The target is an HD domain-containing protein from Chloroflexota: MLSEAEFALFLRFDRGERWHSYRVMRTLQEAGHGRLELLKAALLHDVGKTQSPLSVWDRSLIVVVKKLLPGKTAVWGNHTQPGWKRPFVVKAQHPEWGAQLAAAAGSSDLVVNLIRRHQDNLTAEDTSEEDELLHLLQWADDKN

The starting antibody Fv, with its heavy (HC) and light (LC) chains each numbered sequentially, is: VH: EVTLKESGPALVKPTQTLTLTCTFSGFSLSRWTMVAGWIRQPPGKALEWLANIVVSDGKYYNPSLKNRLTISKDTSKNQVVLTMTNMDPVDTATYYCARIWFLAIAVWGQGTMVTVSS VL: DIQMTQSPSSLSASVGDRVTITCLASEDVDNDLAWYQQKPGKAPKLLIYAADKLYSGVPSRFSGSGSGTDYTLTISSLQPEDFATYYCQQYDRVPRTFGGGTKVEIK

Predicted complex (target, then binder):
């Protein structure tokens, strides 16, 4: 399923992240959605996080701040030299980092775009075939 | 723009097999995320899900009716077909075909009333 | 099987009223819940998907909320065209199941 280079990216995940990404893929398959590019994107969508791994405390901080100060998460996520803002930068930018890693690994444009866009805010007006795959990816991610 | 049209008999005798065909217009059954299904509604009663079929030819049935239902598709004709065996007067209902979008039923056909009586 | 219980089974309201319809699932459906509107003699139409997201072309007076087992459809200002029966439906697991419906009558 994954190419040799894509599999190398998948192996960068720790065990918990590999299991999560596998469950996302399985959720899609069990719902009857087995398009290769969608399943590859499910396995690789968070790979950008491997560039700057987050602790449990970092993840908890993001959740709390997003609920209490949502405007700040966008501002803080745009820094290039993060320091104490690193968790917010990872949250905001890992889709692009993952897309770049996948492109470098030779993933198709569709796979790369699904990874890049996996945190986009979609509505019922987003009806292209790529948008429909992205709706499914987000749904499967949210269930796991 | 997307329309669904049910066709089949309006009257069926008990024990006979019902075959309903749904023809899709404005939507291809080869689309990457295709899911289609069937729902029925007895007169004056609530809706009941019957079956779904997905682009990968995966098939999902209401377990209470599983032994009586078969769903299939013909992508060249852009049609989904439901077969229901051993019809009984309690199966009298309006039958709807459906386009499933993101797991919800986004487009319903007009419905076809099927009466089961001697 | 997940049973979906709607309340009330019917209600009467005036144009401009705020209307609330509830749907109780027998088990957690993880926001895999839709709301449909059905007018007499017509097929249903999708209003809300994923518990709280508006489908295309649906007026903003319709909203969905809830989580777990408890879900709500709200019409913020009832209009004459909102006379209909409303159904919730879970799609978390097979069989997909519908609520019994709520008939909204306009005074």
């Amino acid at each position: 399923m994954l190419s040799e280079a894509e599999f190398a990216l998948f192996l960068r995940f720790d065990r918990g992240e590999r299991w999560h990404s596998y469950r996302v893929m399985r959720t899609l398959q069990e719902a009857g959605h087995g398009r290769l590019e969608l399943l590859k994107a499910a396995l690789l969508h968070d790979v950008g996080k491997t560039q700057s791994p987050l602790s449990v405390w970092d993840r908890s901080l993001i959740v709390v701040v997003k609920k209490l100060l949502p405007g700040k998460t966008a501002v803080w996520g745009n820094h290039t030299q993060p320091g104490w803002k690193r968790p917010f930068v990872v949250k905001a930018q890992h889709p692009e980092w993952g897309a770049q890693l996948a492109a470098a690994a030779g993933s198709s444009d569709l796979v790369v775009n699904l990874i890049r866009r996996h945190q986009d805010n979609l509505t019922a007006e987003d009806t292209s075939e790529e948008d429909e795959l992205l709706h499914l990816l987000q749904w499967a991610d949210d269930k796991n | 723009e997307v329309t669904l049209k049910e066709s089949g008999p309006a009257l069926v005798k008990p024990t006979q097999t019902l075959t309903l065909t749904c023809t899709f217009s404005g939507f291809s059954l080869s689309r990457w995320t295709m899911v289609a299904g069937w729902i029925r509604q007895p007169p004056g009663k609530a809706l009941e899900w019957l079956a779904n079929i997905v682009v990968s030819d995966g098939k999902y049935y209401n377990p209470s009716l599983k032994n009586r239902l078969t769903i299939s598709k013909d992508t060249s004709k852009n049609q989904v077909v439901l077969t229901m065996t051993n019809m009984d007067p309690v199966d009298t209902a309006t039958y709807y075909c459906a386009r499933i979008w993101f797991l919800a039923i986004a487009v319903w056909g007009q419905g076809t009333m099927v009466t089961v009586s001697s | 099987d997940i049973q979906m219980t709607q309340s009330p089974s019917s209600l009467s309201a005036s144009v401009g009223d705020r209307v609330t319809i509830t749907c109780l699932a027998s088990e957690d459906v993880d926001n895999d819940l839709a709301w449909y509107q059905q007018k007499p003699g017509k097929a249903p139409k999708l209003l809300i998907y994923a518990a709280d997201k508006l489908y295309s072309g649906v007026p903003s007076r319709f909203s969905g909320s809830g989580s777990g087992t408890d879900y709500t459809l709200t019409i913020s200002s009832l209009q004459p065209e909102d006379f209909a029966t409303y159904y919730c439906q879970q799609y978390d697991r097979v069989p997909r199941t519908f609520g019994g419906g709520t008939k909204v009558e306009i005074k």

Every structure and binding effect described here is predicted by computation rather than measured.

## Trial 1: HC 60, LC 56 and LC 93

Once phenylalanine is in place of HC Tyr60, and lysine in place of both LC Ser56 and LC Arg93, affinity is predicted to be higher. In CDR-H2, Phe60 trades a hydrogen bond to the target's Glu30 backbone for packing against Ala31 and Gly32. LC Lys56 loses serine's hydrogen bond to target Glu125 and only grazes that loop, while neither residue at LC 93 makes a lasting contact. All three changes are carried forward, and none can be credited alone.

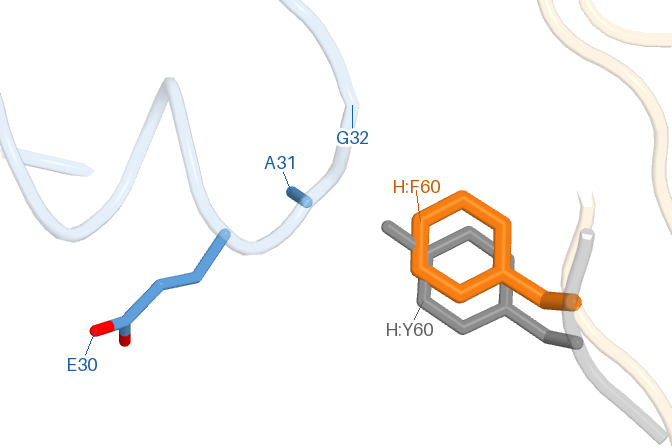
Phenylalanine (orange) in place of HC Tyr60 (gray), with target Glu30, Ala31 and Gly32 (blue). Throughout, dashed lines are the polar contacts of just the one model drawn; the text counts only contacts that most of the models share.

## Trial 2: HC 32

Given glutamate in place of HC Trp32, binding is expected to be diminished. This CDR-H1 tryptophan lies against target Arg35, Leu110, Glu129 and Leu133. Glutamate keeps only the Arg35 contact and a backbone hydrogen bond to Glu129, and neighbouring HC Thr33 loses target Leu136. A charged group probably suits this partly hydrophobic patch poorly. Trp32 stays.

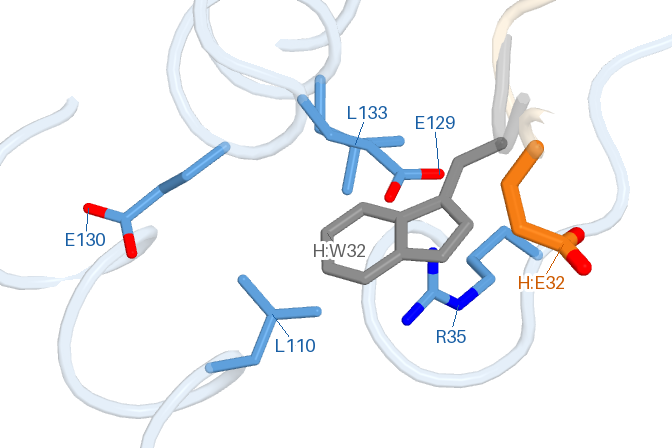
Glutamate in place of HC Trp32, with target Arg35, Leu110, Glu129 and Leu133.

## Trial 3: HC 33

The mutant has isoleucine in place of HC Thr33; predicted binding is greatly diminished. Threonine hydrogen-bonds to target Glu132 and packs against it, Leu133 and Leu136. The variant cannot be placed reliably on the target, but isoleucine's extra bulk and lack of a hydroxyl are plausible causes. The change is dropped.

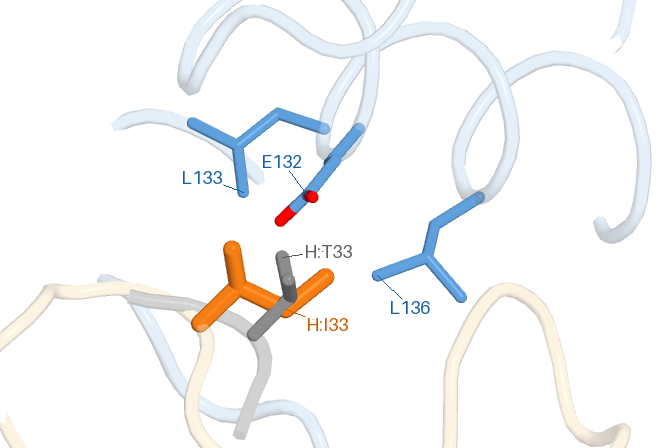
Isoleucine in place of HC Thr33, with target Glu132, Leu133 and Leu136.

## Trial 4: LC 49

What histidine in place of LC Tyr49 does to predicted binding is weaken it sharply. This framework tyrosine rests on target Ala124 and hydrogen-bonds to its backbone. A smaller, more polar ring may cover the alanine less well, although the variant's structure is too uncertain to confirm this. Tyr49 is retained.

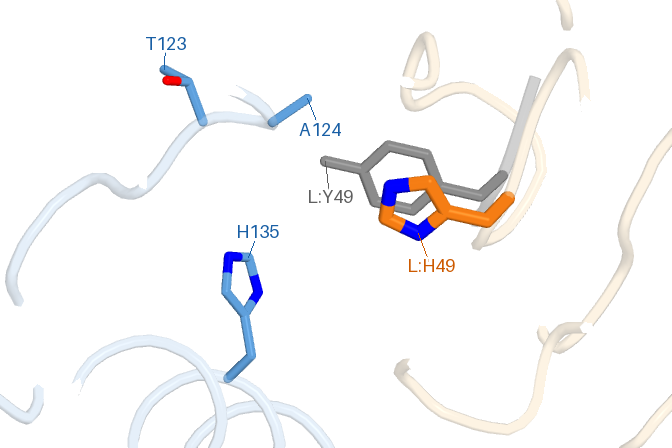
Histidine in place of LC Tyr49, with target Thr123, Ala124 and His135.

## Trial 5: HC 31

Once asparagine is in place of HC Arg31, affinity is predicted to be much lower. This CDR-H1 arginine forms a salt bridge with target Glu132, lies against Glu129 and hydrogen-bonds to the Thr127 backbone. No dependable complex emerges for asparagine, which presumably lacks the reach and charge for this acidic stretch. Arg31 stays.

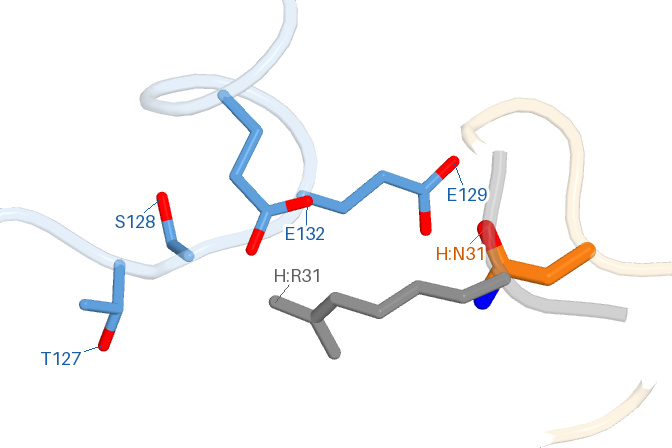
Asparagine in place of HC Arg31, with target Thr127, Glu129 and Glu132.

## Trial 6: HC 32

Given lysine in place of HC Trp32, binding is expected to be greatly diminished. Lysine's contacts cannot be assigned with confidence. It may fail to cover target Leu110 and Leu133 as the indole ring does, while bringing a positive charge near target Arg35. The change is not kept.

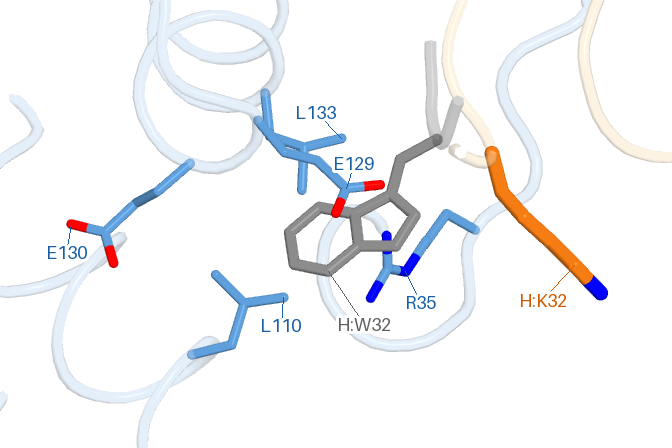
Lysine in place of HC Trp32, with target Arg35, Leu110, Glu129 and Leu133.

## Trial 7: HC 31

The mutant carries phenylalanine in place of HC Arg31; modelled binding is much diminished. Its placement is uncertain, but a phenyl ring can supply neither the salt bridge to target Glu132 nor the hydrogen bond to Thr127. Bulk alone appears insufficient, and arginine remains.

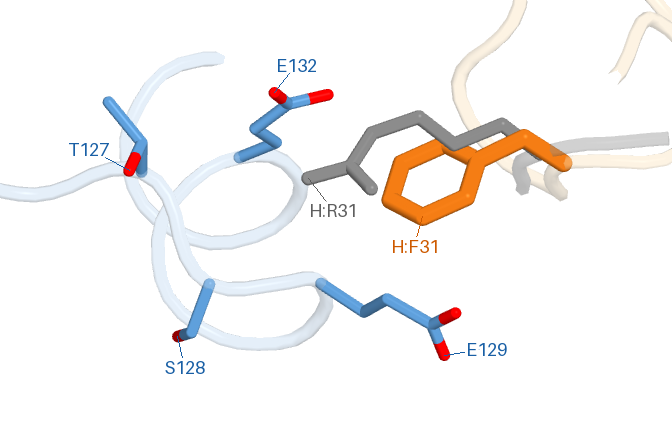
Phenylalanine in place of HC Arg31, with target Thr127, Glu129 and Glu132.

## Trial 8: HC 32

What serine in place of HC Trp32 does to predicted binding is leave it about as it is. Packing on target Leu110, Glu129 and Leu133 disappears, and HC Thr33 and Phe102 both lose target Leu136. Serine, however, keeps the Arg35 contact and the backbone bond to Glu129, and adds hydrogen bonds to both residues. These may offset the lost packing without introducing a charge. With no clear gain, the best design so far keeps tryptophan.

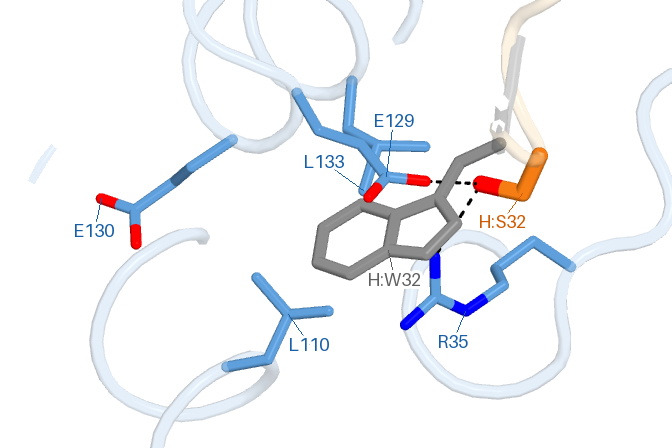
Serine in place of HC Trp32, with target Arg35, Leu110, Glu129 and Leu133.

## Trial 9: HC 99, HC 103 and LC 56

Once asparagine is in place of HC Arg99, valine in place of HC Leu103 and leucine in place of LC Lys56, predicted affinity is far lower. Beforehand, the CDR-H3 residues Arg99 and Leu103 respectively pair with target Glu132 and pack against Trp139, while Lys56 only brushes the Ala124 loop. The new complex is unresolved. Losing the salt bridge is a plausible cause, but the changes cannot be separated, and all are dropped.

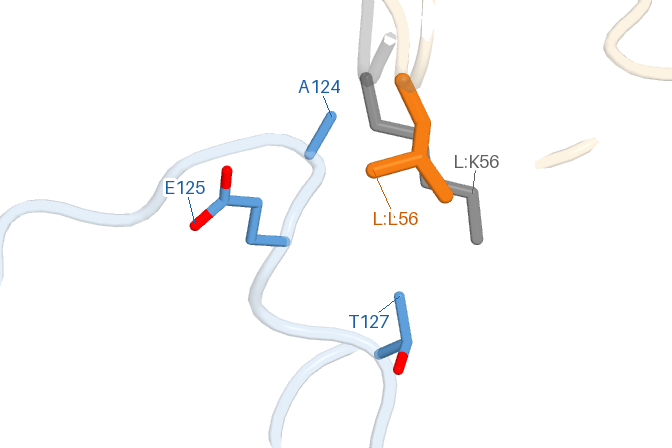
Leucine in place of LC Lys56, with target Ala124, Glu125 and Thr127.

## Trial 10: LC 49

Given glutamate in place of LC Tyr49, much weaker binding is expected. No trustworthy arrangement shows what replaces tyrosine's packing and hydrogen bond at target Ala124. Taken with the histidine result, this suggests that the site prefers a large, uncharged ring. Tyr49 stays.

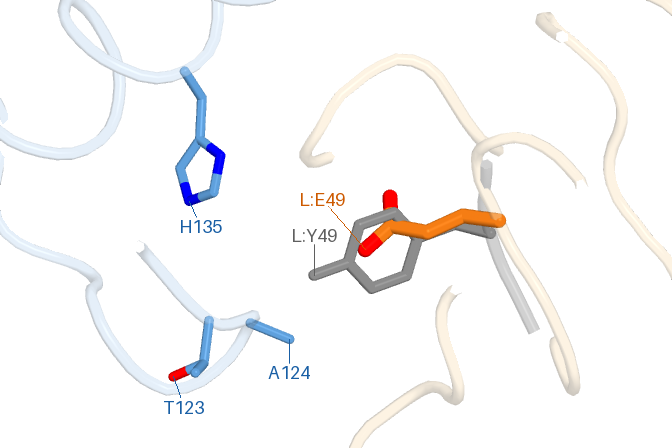
Glutamate in place of LC Tyr49, with target Thr123, Ala124 and His135.

## Trial 11: HC 35

The mutant has glutamate in place of HC Val35; predicted binding is enhanced. The CDR-H1 valine scarcely reaches target His33, whereas glutamate hydrogen-bonds to it. Nearby, HC Val54 gains packing on His33, and HC Ser56 bonds to the target's Gly34 backbone. The longer, polar side chain probably helps by giving the imidazole a partner. Glu35 joins the best design so far.

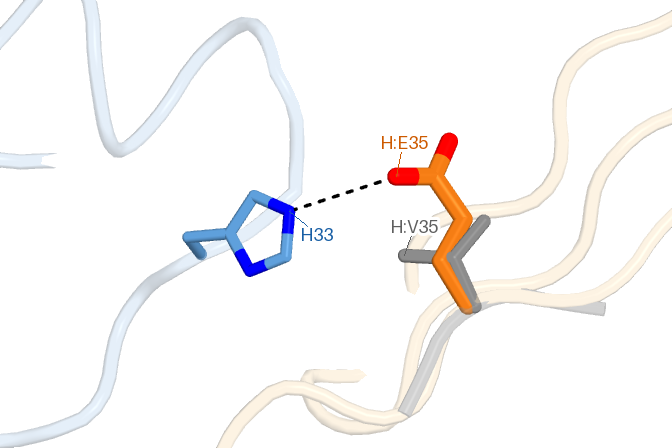
Glutamate in place of HC Val35, with target His33.

## Trial 12: HC 31, HC 32 and HC 60

What leucine in place of HC Arg31, glutamate in place of HC Trp32 and histidine in place of HC Phe60 do to predicted binding is weaken it greatly. Leu31 touches only target Glu129, forfeiting the Glu132 salt bridge and Thr127 hydrogen bond, and HC Thr33 stops packing on Glu132. Glu32 forms a salt bridge with target Arg35 but loses Leu110, Glu129 and Leu133. His60 keeps target Ala31, loses Gly32 and bonds to the Glu30 backbone. The new polar contacts apparently cannot repay the combined losses, and no change is kept.

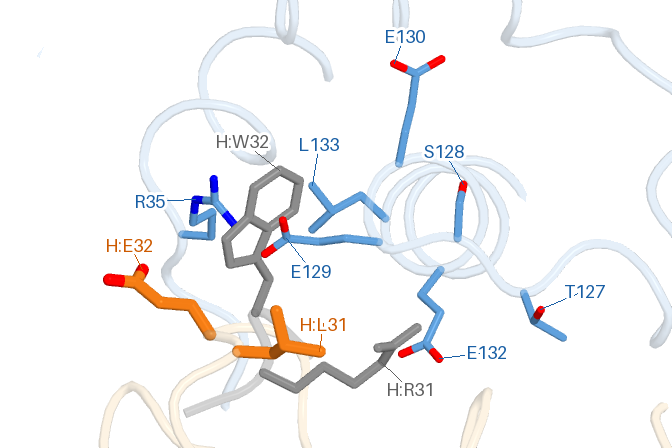
Glutamate in place of HC Trp32 and leucine in place of HC Arg31, with target Arg35, Thr127, Glu129, Glu132 and Leu133.

## Trial 13: HC 32

Once arginine is in place of HC Trp32, affinity is computed to be lower. Arginine gains a salt bridge to target Glu37, and HC Val55 now meets target Arg35. However, the new positive charge sits close to Arg35, the Leu110 and Leu133 contacts vanish, and HC Thr33 loses target Leu136. Charge again seems a poor exchange for hydrophobic packing, and Trp32 remains.

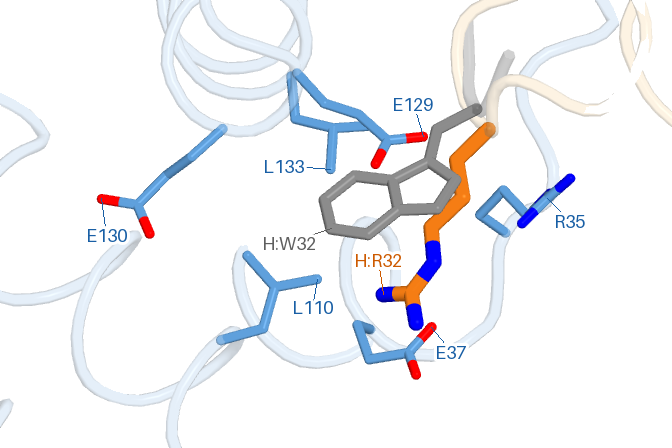
Arginine in place of HC Trp32, with target Arg35, Glu37, Leu110 and Leu133.

## Trial 14: LC 92

Given tryptophan in place of LC Asp92, binding is expected to be essentially unaltered. This CDR-L3 position exchanges a salt bridge with target Lys143 for packing against it, and LC Asp30 gains a backbone hydrogen bond to that lysine. Elsewhere, HC Glu35 loses its bond to target His33, and HC Phe60 its contact with Gly32. Gains and losses may cancel. Asp92 is retained.

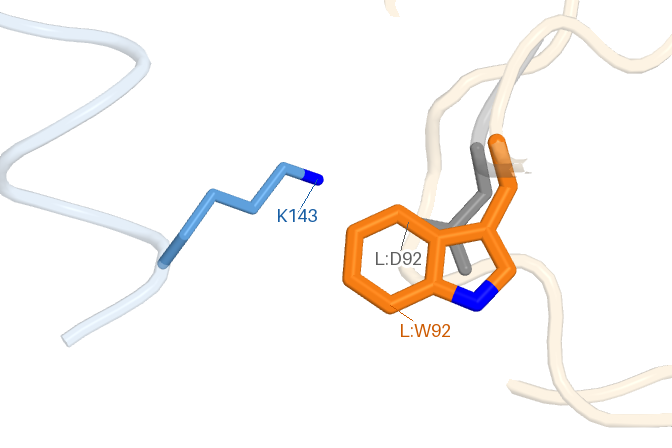
Tryptophan in place of LC Asp92, with target Lys143.

## Trial 15: HC 102

The mutant carries valine in place of HC Phe102; modelled binding is enhanced. The CDR-H3 phenylalanine touches target His135, Leu136 and Trp139, and valine only His135, but LC Asp32 gains packing against Trp139 and Lys143. HC Val54 loses target His33, while HC Ser56 and LC Tyr49 lose their bonds to the target backbone at Gly34 and Ala124. A smaller residue may let the light chain settle closer, though the contacts do not fully explain the gain. Val102 is carried forward.

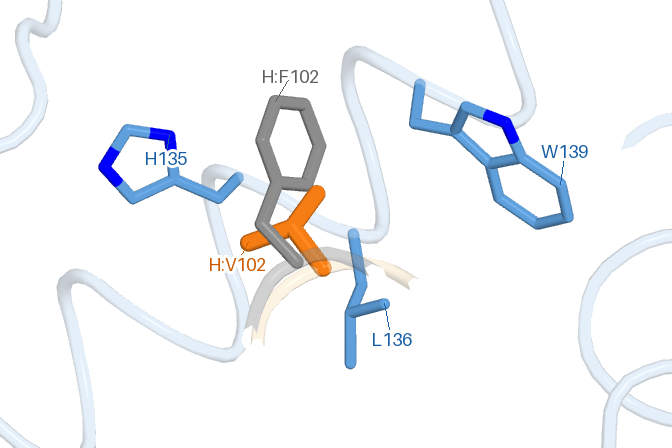
Valine in place of HC Phe102, with target His135, Leu136 and Trp139.

## Trial 16: HC 31, HC 60 and HC 101

What asparagine in place of HC Arg31, tyrosine in place of HC Phe60 and phenylalanine in place of HC Trp101 do to predicted binding is weaken it severely. Beforehand, Arg31 pairs with target Glu132, Phe60 covers Ala31 and Gly32, and Trp101 lies against Ala124, Glu132 and His135. The new contacts cannot be read reliably. Asn31 alone is very costly in trial 5 and could account for the result, so little follows about the other two changes. None is adopted.

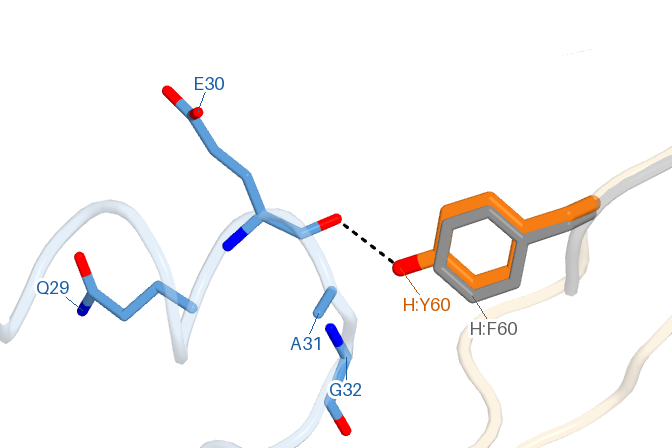
Tyrosine in place of HC Phe60, with target Glu30, Ala31 and Gly32.

## Final design and target preferences

The best design overall comes from trial 15 and is predicted to bind far better than the start, with a confidently modelled interface. It carries HC Glu35, Phe60 and Val102, and LC Lys56 and Lys93: VH: EVTLKESGPALVKPTQTLTLTCTFSGFSLSRWTMEAGWIRQPPGKALEWLANIVVSDGKFYNPSLKNRLTISKDTSKNQVVLTMTNMDPVDTATYYCARIWVLAIAVWGQGTMVTVSS VL: DIQMTQSPSSLSASVGDRVTITCLASEDVDNDLAWYQQKPGKAPKLLIYAADKLYKGVPSRFSGSGSGTDYTLTISSLQPEDFATYYCQQYDKVPRTFGGGTKVEIK

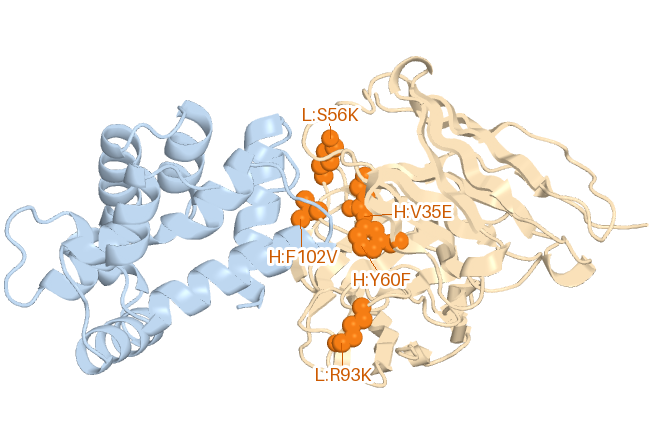
The final complex, with the target pale blue, the binder pale orange and side chains that differ from the start as orange spheres.

The predictions favor a binder centred on target Glu132, with salt bridges from HC Arg31 and Arg99, a hydrogen bond from HC Thr33 and packing from HC Trp101. Of these, only Arg31 and Thr33 are tested singly. Around that centre, they favor aromatic rings at HC 32 against target Leu110 and Leu133, and at LC 49 against Ala124, where packing seems to matter more than the hydrogen bond. Serine is a comparable alternative at HC 32.

Target His33 is suited by a hydrogen-bonding glutamate at HC 35, and His135 by a compact hydrophobic residue at HC 102. HC Phe60 covers target Ala31 and Gly32, though its own contribution is not isolated. LC Asp30, Asp32 and Asp92 surround target Lys143, and the last also tolerates tryptophan. The predictions argue against charge of either sign at HC 32, neutral replacements for HC Arg31, isoleucine at HC 33, and histidine or glutamate at LC 49.